A protein surface that mixes greasy patches with charged side chains sets a binder two problems at once. The apolar patches need close-fitting side chains to cover them, while the charged groups lose contact with water on binding and tend to need a polar or oppositely charged partner in return. The target here, a YlbF family regulator from Eubacterium cellulosolvens, poses both problems across a largely helical surface. The binder is an 84-residue minibinder that meets it with two helices. Every structure and every effect on binding described below was computed, not measured, so experiments could disagree.

Target sequence: MDEVTVKLQELINAMKKSEDYVRYRELEAKLNNDPEMRQRIDQYRQRVFDMQQADRDLFEETDYVLHEFNTLLTEQTASDFLDAEGAVCRMIQRVVDAINREVDVKIPRV
Starting binder sequence: QKKKKKISYYEYLIMKRKLKKKMKKFEEKAEEEIEELEEELEEEEDGEEKEEIEEEIQKVYKKKKRTRQNSQTVMAQLIQGFLQ

A model of the two together, with the target as the first chain:
């Protein structure tokens, strides 16, 4: 096993031991017992993905999406899960951003 | 629900730049709206109207929080599409 792989495994282990990841996994396990809520969360995530990829104004469009999913977003379990998911995703993004910044790869212009 | 779309590393970088630009524009609009509402709140003397303005400010802060969470989730989805 080369050194890059060894250090990568250490990083992954640290991420998995983080408070954010542990909480995310606990809440995910709770959702496994509520498949209807899980499905609604998946629908919300798809709607959000479509909205953020579209060429429309995010400020205006967010109001419609949040209204459409208001009942889900006010449910404590769903809210806690989305908060935890966001925290884990933020951690992943920081790692990926650091790698991309420090192992310099130029983005092609479009 | 749906299978995640595989994307190339270059597609990922382009989509990441677009998302960051959309988030910057979103944050600018949200700050502008908060500033306008705070000016209205400072000038308003009626207690009921002040409460309504404060509620509108809180709606913008909640919107900012959800949009940041959503952006982080979308970024993770783009990463998954790139990483296979």
């Amino acid at each position: 096993m080369d050194e890059v792989t060894v250090k990568l495994q250490e990083l992954i282990n640290a991420m998995k031991k983080s408070e954010d990841y542990v909480r995310y996994r606990e809440l995910e396990a709770k959702l496994n017992n509520d498949p209807e809520m899980r499905q609604r969360i998946d629908q919300y995530r798809q709607r959000v993905f479509d909205m953020q990829q579209a060429d429309r104004d995010l400020f205006e469009e967010t109001d419609y999406v949040l209204h459409e999913f208001n009942t889900l977003l006010t449910e404590q379990t769903a809210s806690d899960f989305l908060d935890a998911e966001g925290a884990v995703c933020r951690m992943i993004q920081r790692v990926v951003d650091a790698i991309n910044r420090e192992v310099d790869v130029k983005i092609p212009r479009v | 629900q749906k299978k995640k779309k595989k994307i190339s590393y270059y597609e990922y970088l382009i989509m990441k730049r677009k998302l960051k630009k959309k988030m910057k524009k979103f944050e600018e609009k949200a700050e502008e709206e908060i500033e306008e509402l705070e000016e209205e709140l400072e000038e308003e003397e009626d207690g009921e109207e002040k409460e309504e303005i404060e509620e509108e400010i809180q709606k913008v802060y909640k919107k900012k929080k959800r949009t940041r969470q959503n952006s982080q989730t979308v970024m993770a989805q783009l990463i998954q599409g790139f990483l296979q």

At the start, the binder's helix 1 ran past the target's F59, D57 and D97, and its helix 2 past the target's F49, D63, C89, R90 and V96. Mutations were then tried in rounds, each on the best design so far, called the reference.

The first round tested M15→A/V74→L. On helix 1, M15 only grazed the target's Q53. On helix 2, V74 lay against the target's V48, F49 and Q52. M15→A/V74→L was predicted to be neutral for binding relative to the reference, which stayed as it was. A15 made no steady contact, and L74 kept all three of V74's neighbors. The likely reason is that one aliphatic side chain simply replaced another on the same apolar patch, while M15 had little contact to lose.

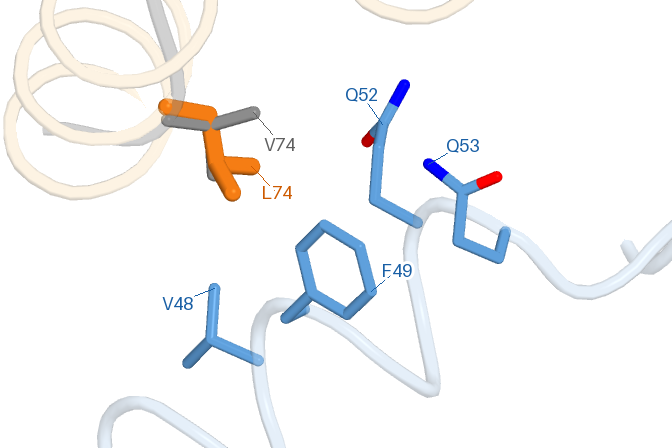
V74→L beside the target's V48, F49, Q52 and Q53, with the old side chain in gray, the new one in orange and the target's residues in blue. Throughout, dashed lines are the polar contacts of just the one model drawn; the description keeps to bonds found in a majority of the models.

The next round tested Q72→D/A76→V, both on helix 2. Q72 rested on the target's R90, and A76 on its C89. The prediction was that Q72→D/A76→V made the binder bind the target better, and the pair was carried into the reference. D72 stayed against R90, now with a salt bridge, and hydrogen-bonded to the target's Q93 through both its side chain and its backbone. V76 reached I92 as well as C89. A negative charge facing an arginine and a larger apolar side chain both plausibly helped, but the round could not separate them.

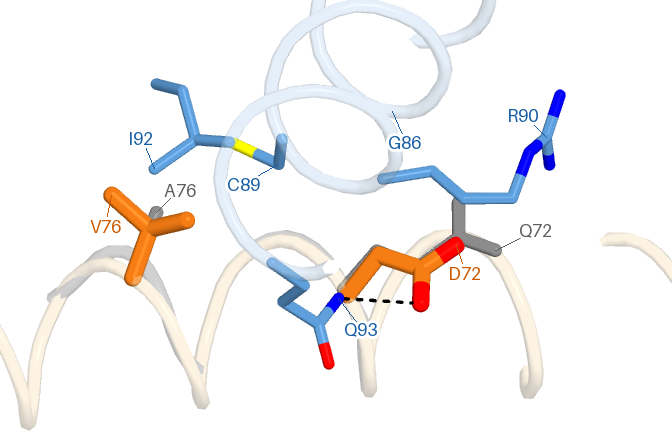
Q72→D and A76→V beside the target's G86, C89, R90, I92 and Q93.

The following round tested T67→L/D72→Q. T67, on helix 2, brushed the target's Q52, L58 and T62, while D72 held the R90 and Q93 contacts just described. For the T67→L/D72→Q variant, binding to the target probably deteriorated sharply, and the reference was kept. The model no longer settled on a reliable placement for the binder, so there were no contacts from which to explain the drop or to blame one mutation over the other.

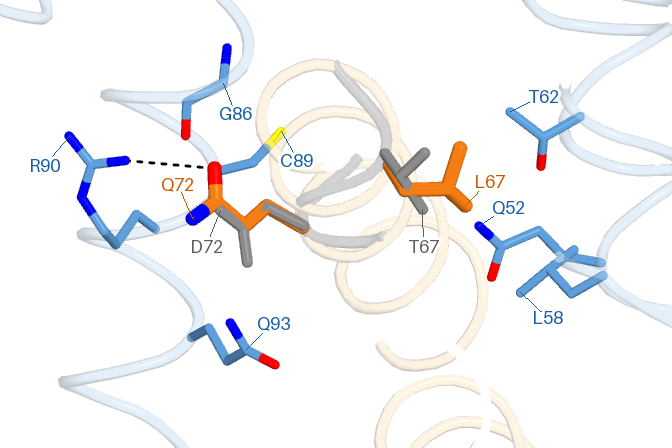
T67→L and D72→Q, drawn with the target's Q52, L58, T62, G86, C89, R90 and Q93.

Next came K59→Y/T73→V on helix 2. K59 had no steady partner, and T73 sat against the target's R45 and C89. K59→Y/T73→V was likely beneficial for binding the target, by the model's estimate, and joined the reference. Y59 packed against the target's D63 and hydrogen-bonded to it, while V73 kept R45 and C89 and added E85. Tyrosine can offer both a ring and a hydroxyl, and valine is less polar than threonine, so either change may have contributed.

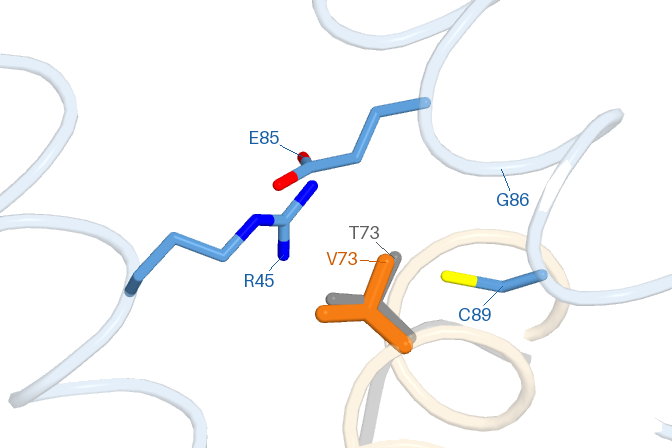
T73→V beside the target's R45, E85, G86 and C89.

The round after that tested Y59→F/K63→R. Y59 had its new contacts with the target's D63. K63, one turn further along helix 2, formed a salt bridge with the same D63, hydrogen-bonded to the backbone of the target's F59, and packed on F59, T62, D63 and L66. Y59→F/K63→R was predicted to make the binder bind the target worse, and the reference did not change. The new F59 of the binder merely grazed D63. R63 kept the salt bridge and the packing but lost the hydrogen bond to the target's backbone. Phenylalanine has no hydroxyl to replace tyrosine's hydrogen bond, though the loss at position 63 may have mattered as much or more.

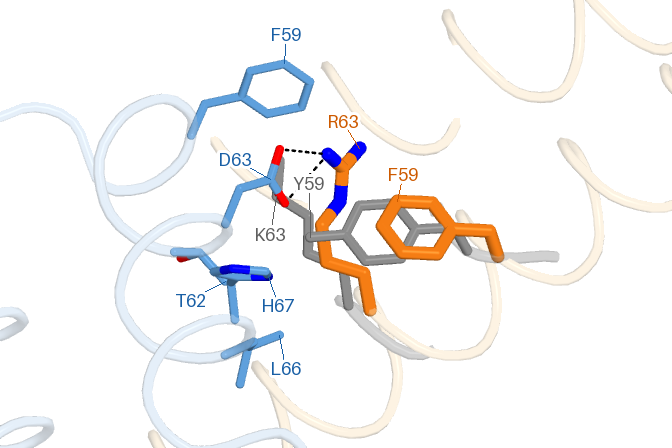
Y59→F and K63→R beside the target's F59, T62, D63, L66 and H67.

Another round tested Y10→D/K62→I. Y10, on helix 1, grazed the target's V110, and K62, on helix 2, made only loose contact with the target's N70 and T74. For the Y10→D/K62→I variant, binding to the target probably persisted unchanged, and so did the reference. Neither new side chain found a steady partner. With so little contact at either position beforehand, there was probably little to lose.

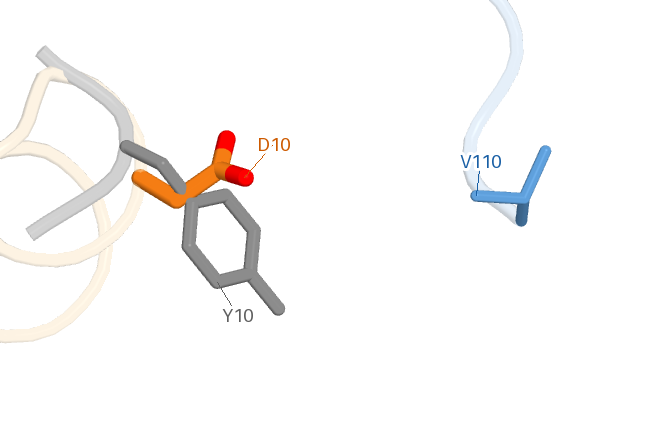
Y10→D beside the target's V110.

V73→T/V76→A came next, returning two helix 2 positions to their starting residues. V73 packed on the target's R45, E85 and C89, and V76 on its C89 and I92. V73→T/V76→A was likely detrimental to binding the target, according to the model, and was not kept. T73 only skimmed its three former neighbors, and A76 held on to C89 but lost I92. The probable cause was reduced apolar cover around C89 and I92, with the two contributions unresolved.

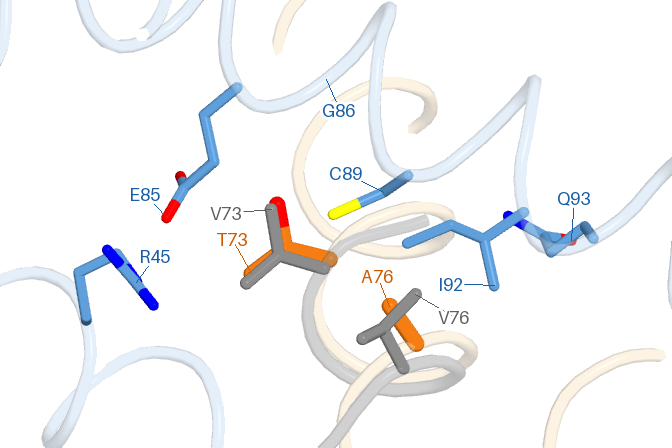
V73→T and V76→A beside the target's R45, E85, G86, C89, I92 and Q93.

The next round tested I53→V/M75→A. I53, near the start of helix 2, had no steady target contact, and M75 packed on the target's Q93. The modelled effect of I53→V/M75→A was to make the binder bind the target better, so both mutations entered the reference. Yet V53 still touched nothing steadily, A75 still packed on Q93, and D72 lost its backbone hydrogen bond to Q93. The contacts do not explain this gain.

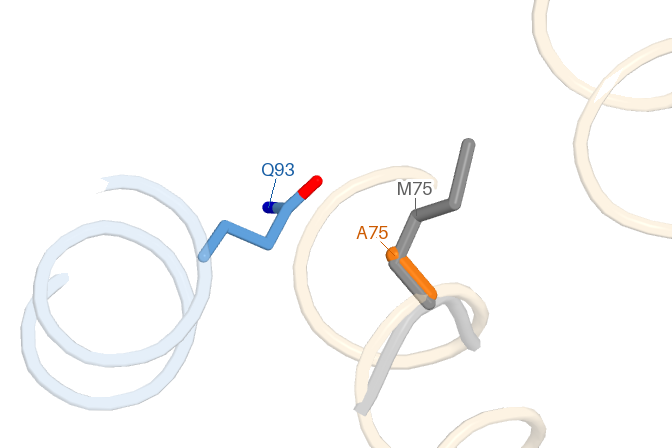
M75→A beside the target's Q93.

Then came K4→Y/G81→L, at opposite ends of the chain. K4, in the loop before helix 1, and G81, late in helix 2, both lacked steady target contacts. For the K4→Y/G81→L variant, binding to the target probably improved, and it became the reference. Y4 packed on the target's F49 and hydrogen-bonded to its D50, and L81 packed on F49 too. Nearby, K2 gained a salt bridge with D50. Covering an exposed aromatic ring with two more apolar surfaces is a plausible source of the gain, shared in unknown proportion.

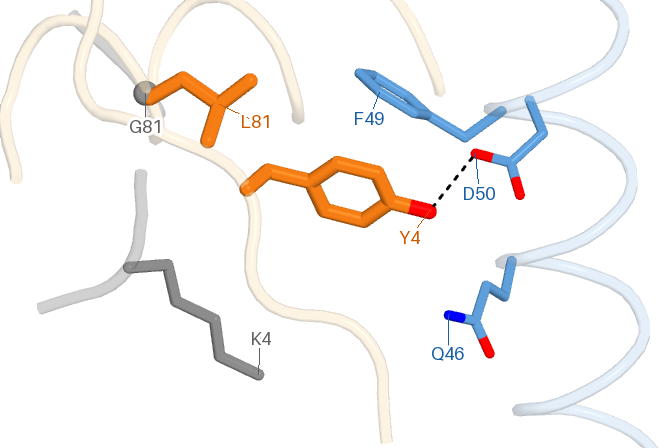
K4→Y and G81→L beside the target's Q46, F49 and D50, with the old binder laid onto the new pose.

The following round tested Y4→N/Q69→R. Y4 had its F49 and D50 contacts, and Q69, on helix 2, hydrogen-bonded to the target's D83. Y4→N/Q69→R was predicted to be detrimental to binding relative to the reference, which was retained. N4 only grazed the target's Q46, and K2 lost its salt bridge with D50. R69 did form a salt bridge with D83 and packed on L82, but K65 lost its own salt bridge with D83. Small, polar asparagine cannot cover F49 as tyrosine did, and the new charge pair apparently did not compensate.

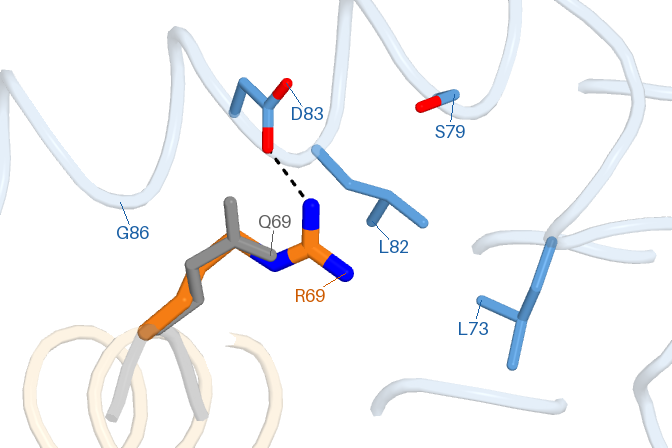
Q69→R beside the target's L73, S79, L82, D83 and G86.

D72→A/L78→V was tested next. D72 now packed on the target's C89 and R90, with a salt bridge to R90 and a hydrogen bond to Q93, and L78 packed on F49. D72→A/L78→V was expected to make the binder bind the target no differently, and the reference stood. A72 lost the salt bridge and hydrogen bond but still packed on C89 and R90, and V78 stayed on F49. The retained packing may have been enough, which suggests that the charge at position 72 was not essential.

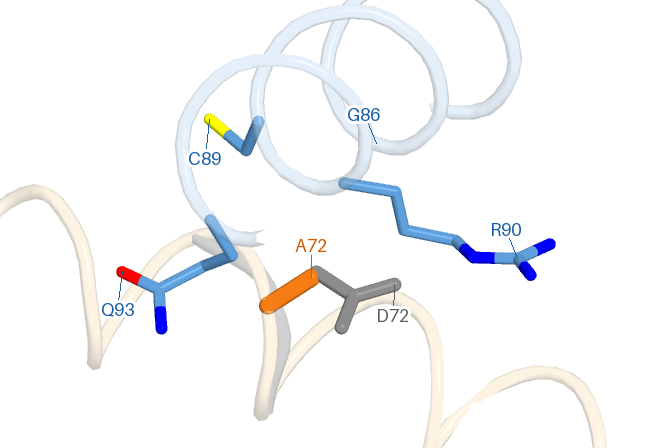
D72→A beside the target's G86, C89, R90 and Q93.

The next pair was Y9→K/D72→Q. Y9, on helix 1, packed on the target's I107, and D72 had the contacts listed in the previous round. For the Y9→K/D72→Q variant, binding to the target probably persisted unchanged, so the reference did too. K9 made no steady contact, and Q72 kept only its packing on R90. Uncharged glutamine was thus tolerated here, so the earlier collapse with T67→L may owe more to the leucine, though the rest of the binder had changed in between.

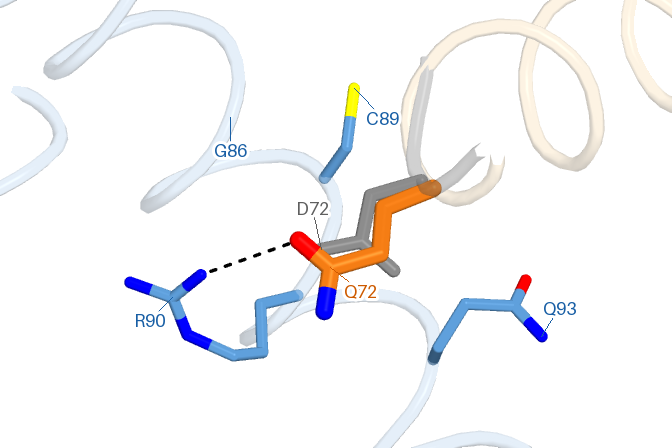
D72→Q beside the target's G86, C89, R90 and Q93.

Y10→E/Y59→F followed. Y10 packed on the target's R109, while Y59 packed on its D63 and H67 and hydrogen-bonded to D63. Y10→E/Y59→F was likely neutral for binding the target, on the model's reading, and the reference was unchanged. E10 only grazed V110. The binder's F59 lost D63 but stayed on H67. Keeping an aromatic ring there may have been sufficient, with the hydroxyl dispensable in this setting.

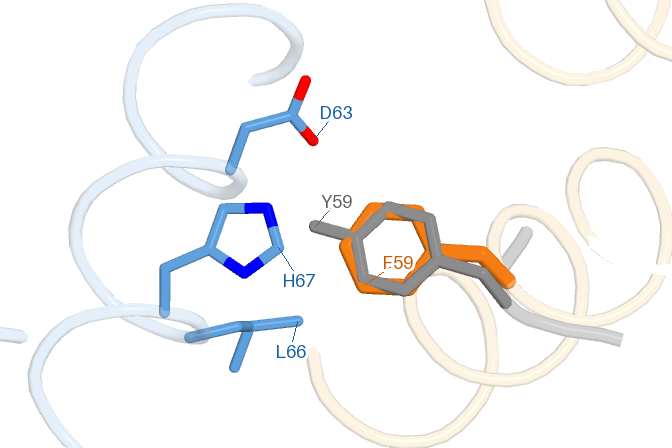
Y59→F beside the target's D63, L66 and H67.

Another round tested Y4→G/K63→R. Y4 covered F49 and bonded to D50, and K63 still had its salt bridge with D63, its hydrogen bond to the backbone of the target's F59, and its packing. Y4→G/K63→R was predicted to make the binder bind the target worse, and was dropped. G4 touched nothing steadily, and K2 again lost D50. R63 kept the backbone hydrogen bond this time but lost the salt bridge and its packing on T62. Glycine has no side chain with which to cover F49, a likely part of the loss, although position 63 may have added to it.

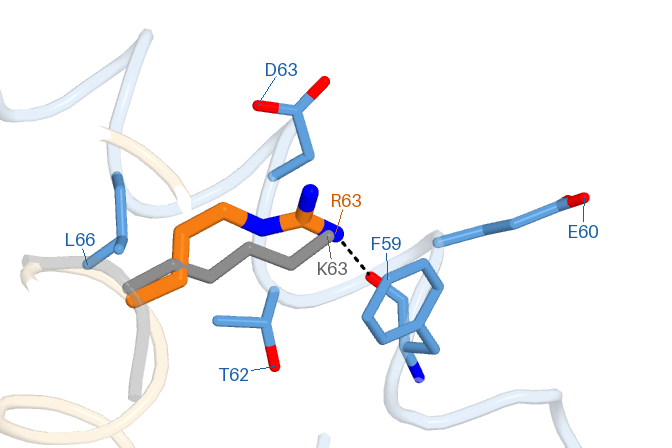
K63→R beside the target's F59, E60, T62, D63 and L66.

K29→M/I79→T came next. K29, on helix 1, formed a salt bridge with the target's D57 and packed on F59, and I79, on helix 2, packed on V96. For the K29→M/I79→T variant, binding to the target probably held steady, and the reference remained. M29 gave up the charge pair but still packed on D57 and F59, while T79 had no steady partner. Methionine's apolar side chain may have kept enough cover on the target's F59 to offset the lost charge.

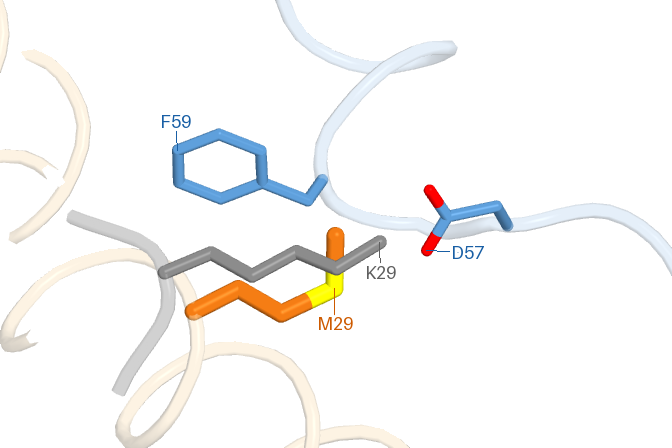
K29→M beside the target's D57 and F59.

The following round tested Y10→S/K63→L. Y10 packed on R109, and K63 had its full set of contacts. Y10→S/K63→L was likely detrimental to binding the target, as modelled, and the reference was kept. S10 touched nothing steadily. L63 preserved the packing on F59, T62, D63 and L66 but lost both the salt bridge and the hydrogen bond. Leucine cannot pair with an aspartate's charge, and since two other replacements of Y10 had come in neutral pairs, position 63 is the likelier culprit.

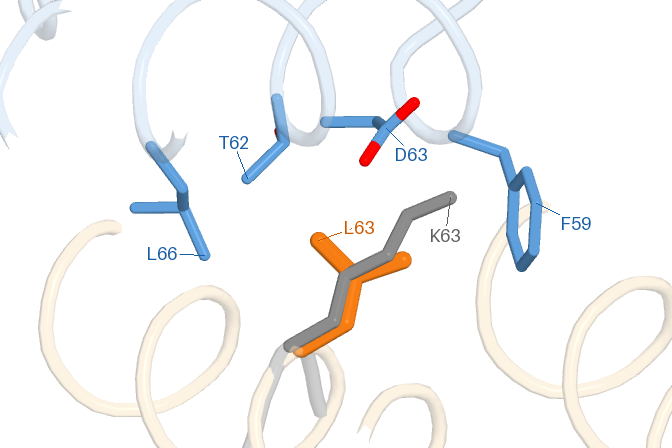
K63→L beside the target's F59, T62, D63 and L66.

The last round tested K63→I/L81→F. K63 was as before, and L81 packed on the target's F49. K63→I/L81→F was predicted to make the binder bind the target worse, and the reference stayed. I63 packed on F59, T62 and D63 without the polar contacts, F81 remained on F49, and R66 lost its hydrogen bond to the backbone of the target's L73. The missing charge opposite D63 again offers a plausible reason, though a share from position 81 cannot be excluded.

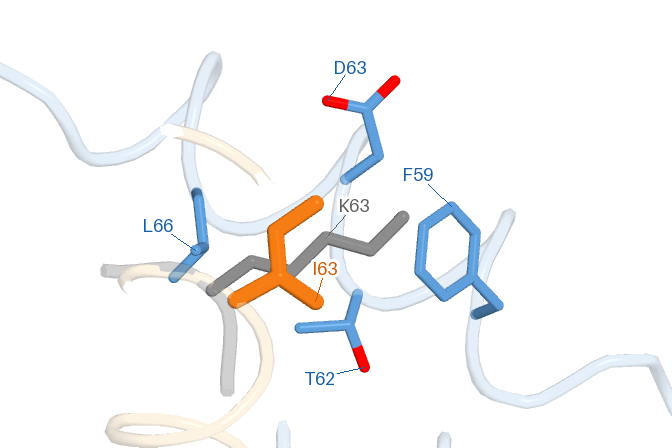
K63→I beside the target's F59, T62, D63 and L66.

The overall best was therefore the design that K4→Y/G81→L had produced, also carrying I53→V, K59→Y, Q72→D, T73→V, M75→A and A76→V. Its binding was predicted to be far better than the starting design's.

Best binder sequence: QKKYKKISYYEYLIMKRKLKKKMKKFEEKAEEEIEELEEELEEEEDGEEKEEVEEEIQYVYKKKKRTRQNSDVVAVQLIQLFLQ

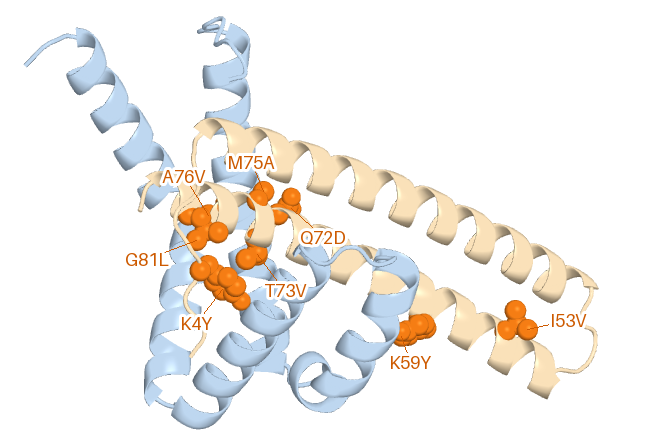
The whole complex, with the target in pale blue, the binder in pale orange, and the side chains that differ from the start as orange spheres.

Taken together, the predictions favor a binder that covers this target's apolar patches and answers selected charges. Position 63 has the most consistent record: lysine, reaching D63 and the backbone of the target's F59, was preferred, and every pair that replaced it with arginine, leucine or isoleucine was predicted to be worse. Position 4 favors tyrosine over F49 and beside D50, since the pairs bringing asparagine or glycine there both lost ground. Leucine at 81 adds cover on F49. Positions 73 and 76 favor valine around C89 and I92 over the smaller or more polar starting residues, though the two were only ever changed together.

Other positions look more forgiving. An aromatic ring suits position 59, with or without its hydroxyl. Aspartate at 72 arrived with a gain, but alanine and glutamine were later tolerated, so its salt bridge with R90 looks helpful at most. Positions 9, 10, 29 and 79 each accepted some change in a neutral pair. What to avoid is stripping the cover from F49, replacing the lysine at 63, and, more tentatively, putting leucine at 67, which was present in the one severe failure. Gaining a salt bridge, as arginine at 69 did, is no guarantee of better predicted binding if good packing is lost elsewhere.